Mutating a nanobody against NA from Lawsonia intracellularis

The target is NA from Lawsonia intracellularis, possibly a single domain of it: MSSQYFQQIMEDFFKELGIESYKQPELTYVLTAQDFGEIIIAEQPTQWVTLLAQIGEKPFDSSILWYQDILIENSLLDKATPKPSLGLIGKTLIQNAQLPLEYLTLQLLKQWIEFFLKIAVENQKRFIVNWKENV

The starting nanobody, numbered sequentially along its chain: QVQLQESGGGLVQAGGSLRLSCAASGSTSRIIRTDWDRQAPGKQRELVATITSGGITSYADSVKGRFTISRDNAKNTVYLQMNSLKPEDTAVYYCNALVRGRGGLSVHYWGQGTQVTVSS

All structures and binding changes here are computed predictions, not measurements.

Q: How does the starting design, our baseline, respond to mutating Gly104 to Asn and Leu105 to Asp in CDR3?

A: The candidate scores far below it, with no reliable pose. In the baseline, Gly104 shares a backbone hydrogen bond with target Gln34, and Leu105 rests against target Leu17 and Ala33. A carboxylate probably suits that nonpolar patch poorly, though Asn104 may contribute.

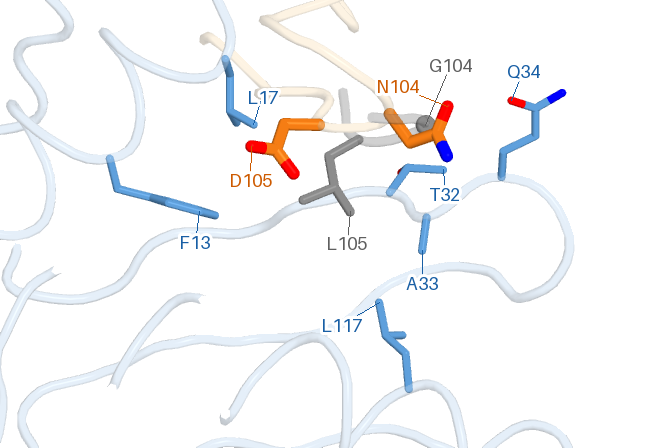
Leu105 to Asp and Gly104 to Asn, overlaid on the baseline pose near target Leu17, Ala33 and Gln34, with old side chains gray, new ones orange and target residues blue. Each close-up shows one of several predicted models, with close polar atoms joined by dashes; the discussion ignores those that don't recur across predictions.

Q: What follows from Arg102 to Tyr and Tyr109 to Gln, both in CDR3?

A: The pair is expected to reduce affinity sharply, and its placement is uncertain. Arg102 hydrogen-bonds to the backbone of the target's helical Glu16 and Leu17, while Tyr109 leans on target Tyr22. Losing either arginine's hydrogen-bond donors or the aromatic ring at 109 could be responsible.

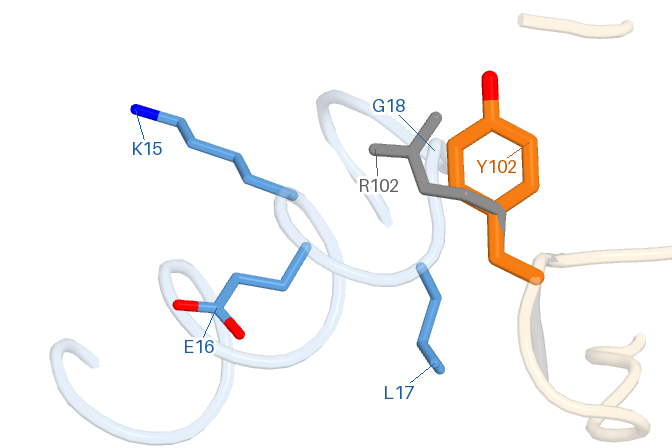
Arg102 to Tyr beside target Glu16 and Leu17.

Q: What about Gly101 to Ala and His108 to Lys in CDR3?

A: This candidate scores far below the baseline and cannot be confidently positioned. Gly101 only grazes target Leu17 and Ile19. His108, however, pairs backbones with target Val30, lies against Val30 and Leu31, and hydrogen-bonds to Thr32. A flexible lysine may replace that compact, polar ring badly.

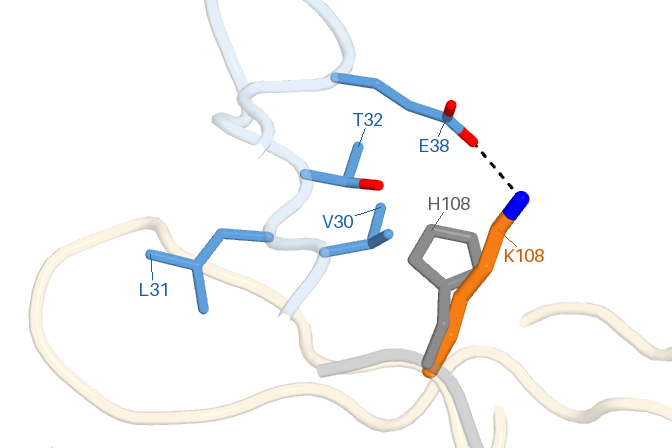
His108 to Lys near target Val30, Leu31 and Thr32.

Q: How do Ser27 to His and Arg30 to Tyr in CDR1 fare alongside Ser106 to Thr in CDR3?

A: A large reduction in affinity is expected, and no dependable pose emerges. In the baseline, Ser27 brushes target Glu20, Arg30 hydrogen-bonds to the backbone of target Gly18, and Ser106 pairs backbones with target Thr32. Threonine could keep that pairing in principle, so the cause is unclear.

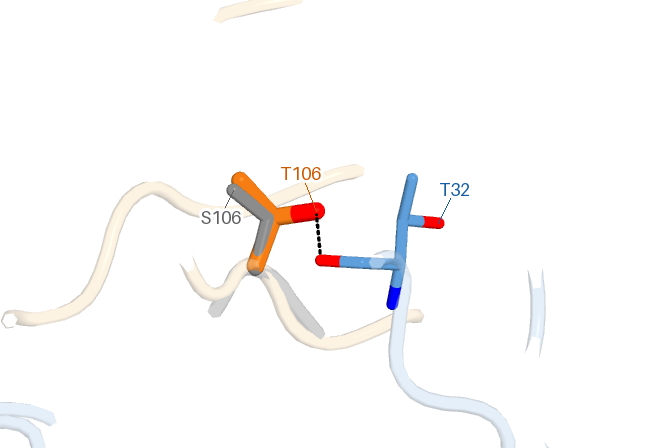
Ser106 to Thr beside target Thr32.

Q: Suppose we mutate Arg102 to Leu and Ser106 to Met?

A: The result scores far below the baseline, with its binding mode unresolved. Leucine could still lean on target Leu17, but its side chain cannot donate hydrogen bonds to the helix backbone. Methionine also adds bulk beside target Thr32, and either change might matter.

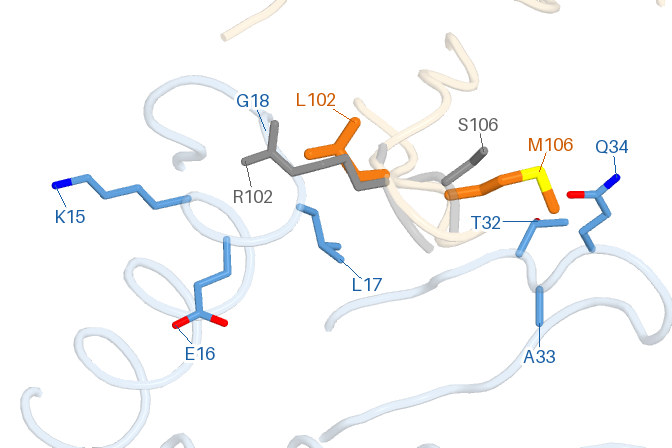
Arg102 to Leu and Ser106 to Met, overlaid on the baseline pose near target Glu16, Leu17 and Thr32.

Q: What happens with Gly101 to Trp, Ser106 to Leu and Tyr109 to Trp?

A: Together they are expected to reduce affinity greatly, leaving no trustworthy pose. All enlarge CDR3 side chains, near target Ile19, Thr32 and Tyr22 respectively. Crowding or an altered loop shape is plausible, especially where tryptophan replaces glycine.

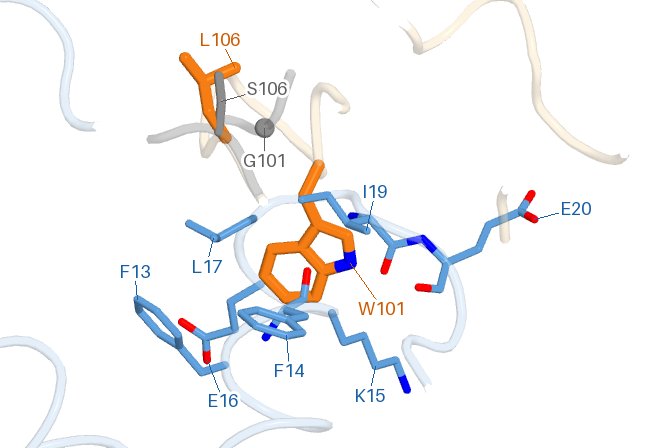
Gly101 to Trp and Ser106 to Leu, overlaid on the baseline pose with target Phe14, Leu17 and Ile19.

Q: Where does a candidate with Arg102 to Ala, Ser106 to Tyr and His108 to Asn land?

A: It scores below the baseline and lacks a convincing pose. Alanine cannot reach toward the target helix as arginine does, and asparagine offers less surface than histidine to target Val30 and Leu31. Those losses cannot be separated from the added bulk at 106.

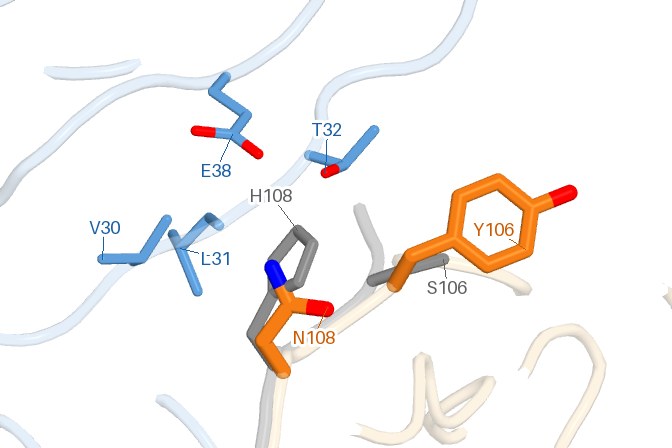
His108 to Asn and Ser106 to Tyr, overlaid on the baseline pose near target Val30, Leu31 and Thr32.

Q: What is the effect of Arg100 to Thr and His108 to Phe in CDR3?

A: They are expected to reduce affinity, and the pose is again uncertain. Arg100 has only a glancing contact with target Ile19. Phenylalanine keeps a ring at 108 but lacks histidine's nitrogens, so losing the hydrogen bond to target Thr32 is a reasonable, unproven explanation.

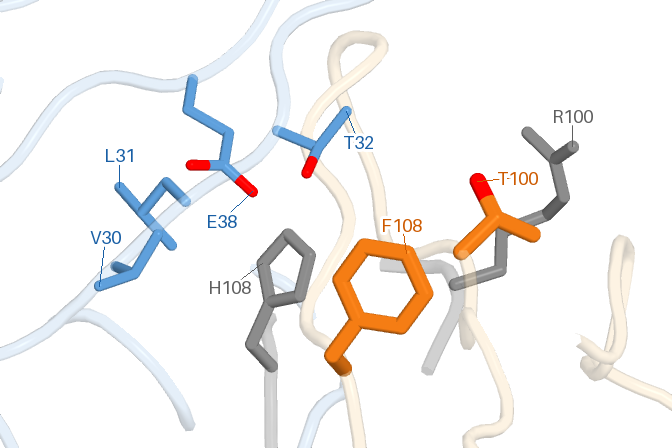
His108 to Phe, from the candidate also carrying Arg100 to Thr, near target Val30, Leu31 and Thr32.

Q: How do Leu98 to Lys, Val99 to Ile and Tyr109 to Phe in CDR3 compare?

A: This candidate scores above the baseline and replaces it. Lys98 keeps leucine's contact with target Thr32, while Ile99 settles against target Ile19, which valine only skims. Phe109 retains target Tyr22 and adds Ile19 and Ser21. Closer nonpolar packing on this target loop probably helps, though no single mutation can claim the credit.

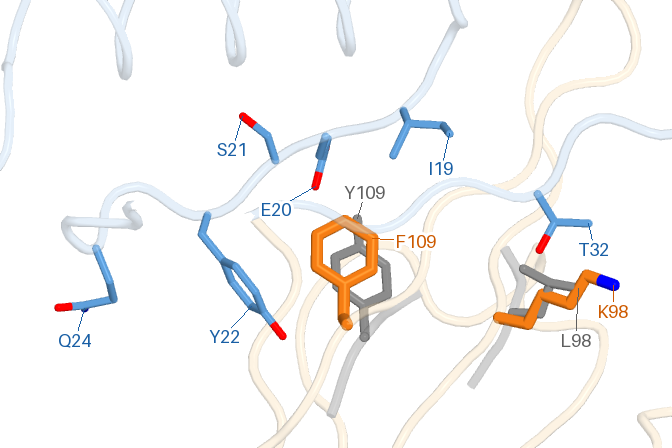
Tyr109 to Phe and Leu98 to Lys with target Ile19, Ser21, Tyr22 and Thr32.

Q: Building on that, what do Arg30 to Ser and Arg100 to Glu do?

A: They are expected to enhance affinity, and both join the baseline. Arg30, by now scarcely touching target Gly18, gives way to a serine with no stable contact. Glu100, like the arginine, only grazes target Ile19.

These contacts explain little, but the binder's N-terminus changes too. Gln1 loses a backbone hydrogen bond to target Glu20, while Val2 gains contact with target Glu20 and Tyr22 and pairs backbones with Lys23. Any benefit may be indirect.

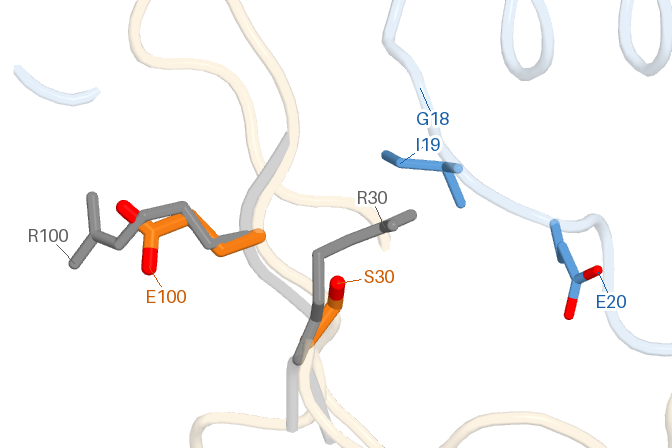
Arg30 to Ser and Arg100 to Glu near target Gly18, Ile19 and Glu20.

Q: What comes of Arg33 to Gln in CDR1, with Ser106 to Gly and Phe109 to Tyr?

A: The combination scores far below the new baseline and has no well-defined pose. Arg33 makes no lasting target contact, whereas baseline Phe109 nestles among target Phe14, Ile19, Ser21, Tyr22 and Gln24. A hydroxyl may fit poorly there, and glycine may loosen the pairing with target Thr32.

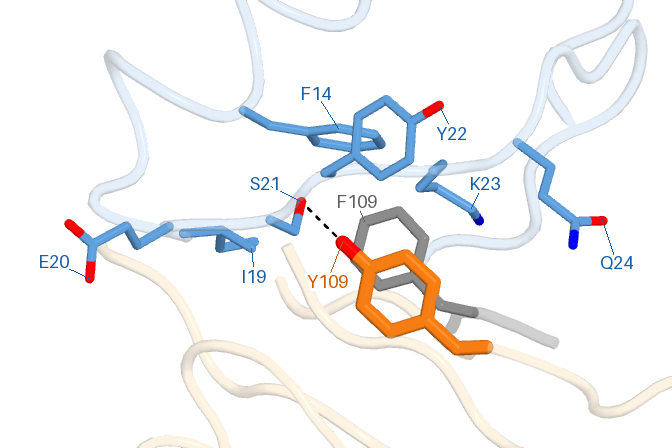
Phe109 to Tyr among target Phe14, Ile19, Ser21, Tyr22 and Gln24.

Q: And if Phe109 to Tyr is paired with Leu105 to Ser?

A: Expected affinity is greatly reduced, with no reliable placement. Serine is too small and polar to cover target Leu17 and Ala33 as leucine does. Both mutations add polarity at largely nonpolar contacts, so either could be costly.

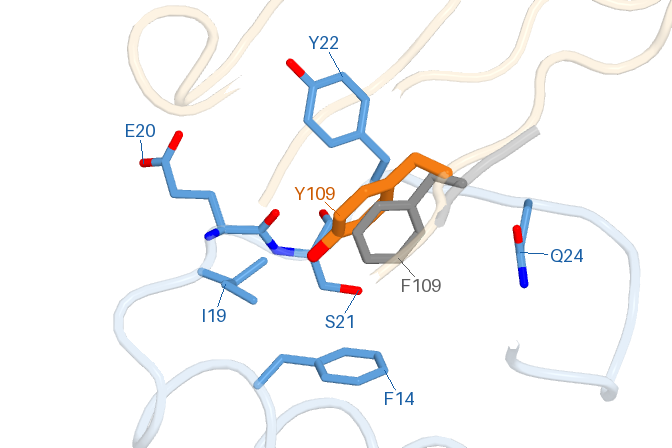
Phe109 to Tyr, overlaid on the baseline pose near target Phe14, Ile19 and Tyr22.

Q: How does the baseline take Gly103 to Lys and Ser106 to Gly in CDR3?

A: The candidate scores far below it. Neither residue at 103 touches the target consistently, and Gly106 keeps the backbone pairing with target Thr32. Nearby, His108 loses its contact with target Leu31 and its hydrogen bond to Thr32, bonding to Glu38 instead. Framework Leu4 also leaves target Tyr22. Moving glycine within the loop may unsettle its neighbors.

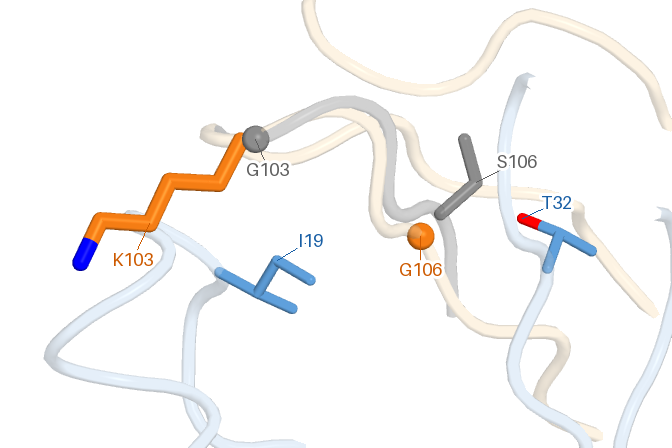
Ser106 to Gly and Gly103 to Lys with target Ile19 and Thr32.

Q: What is predicted for Leu105 to Phe with Phe109 to Tyr?

A: The pair is expected to reduce affinity substantially. Phe105 keeps target Leu17 and Ala33 and reaches Leu31, Ile113 and Leu117, but the pose shifts, and Tyr109 retains only target Tyr22. The binder's Gln1 and Val2 lose packing against the target loop, although new hydrogen bonds form to target Glu20 and Lys15. The gains apparently fail to offset those losses.

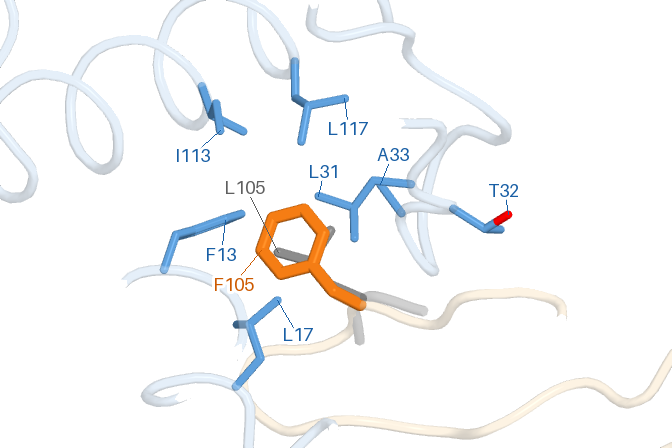
Leu105 to Phe among target Leu17, Leu31, Ala33, Ile113 and Leu117.

Q: How do Ser27 to Arg and Gly104 to Ala perform?

A: They score below the baseline. Arg27, like serine, only brushes target Glu20 and Tyr22. Ala104 preserves the backbone bond to target Gln34 and adds packing against it, while Phe109 loses target Ser21. These small differences do not clearly explain the result, though position 104 may need glycine's conformational freedom.

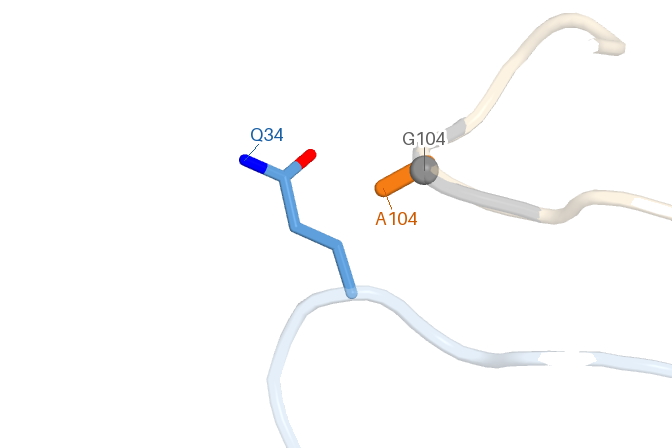
Gly104 to Ala beside target Gln34.

Q: What about Thr57 to Ile in CDR2, with Ser106 to Gly and Phe109 to Tyr?

A: A steep reduction in affinity is expected, and the pose is unresolved. Thr57 has no persistent target contact. Suspicion therefore falls on the mutations beside target Thr32 and Tyr22, which also appear together in an earlier low-scoring candidate, though neither is tested alone.

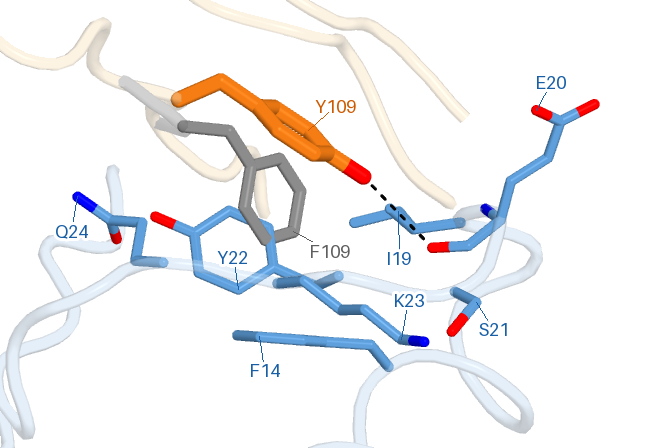
Phe109 to Tyr near target Phe14, Ile19, Tyr22 and Gln24.

The best design carries Arg30 to Ser, Leu98 to Lys, Val99 to Ile, Arg100 to Glu and Tyr109 to Phe. It scores far above the start, with a moderately confident predicted interface.

Its sequence is: QVQLQESGGGLVQAGGSLRLSCAASGSTSSIIRTDWDRQAPGKQRELVATITSGGITSYADSVKGRFTISRDNAKNTVYLQMNSLKPEDTAVYYCNAKIEGRGGLSVHFWGQGTQVTVSS

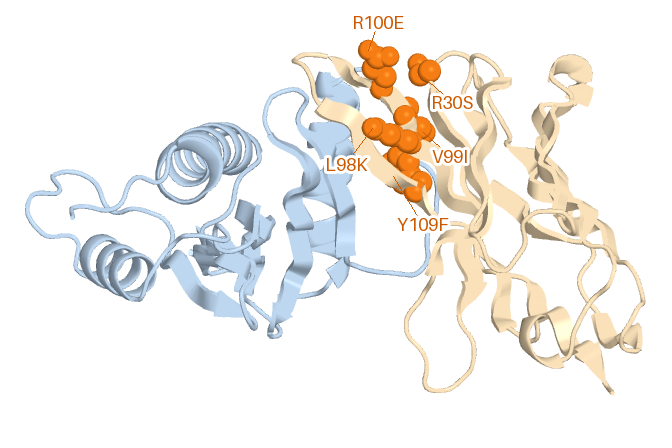
The final complex, with the target pale blue, the binder pale orange and side chains differing from the start as orange spheres.

The predictions favor a CDR3 whose backbone, at Gly104, Ser106 and His108, pairs with the target from Gln34 to Val30. Nonpolar side chains fill in around it: Leu105 on target Leu17 and Ala33, Val107 on Phe14, Ile19 and Leu31, and Ile99 and Phe109 on the loop containing Ile19 and Tyr22. The binder's Arg102 and His108 combine packing with hydrogen bonding, while framework Gln1, Val2, Leu4 and Trp110 extend the interface.

Since mutations always come in groups, individual preferences remain inferences. The predictions favor keeping Arg102, Gly104, Ser106 and His108, and avoiding polar or bulkier residues at 105, a return to tyrosine at 109, and added contacts that displace the rest of the binder.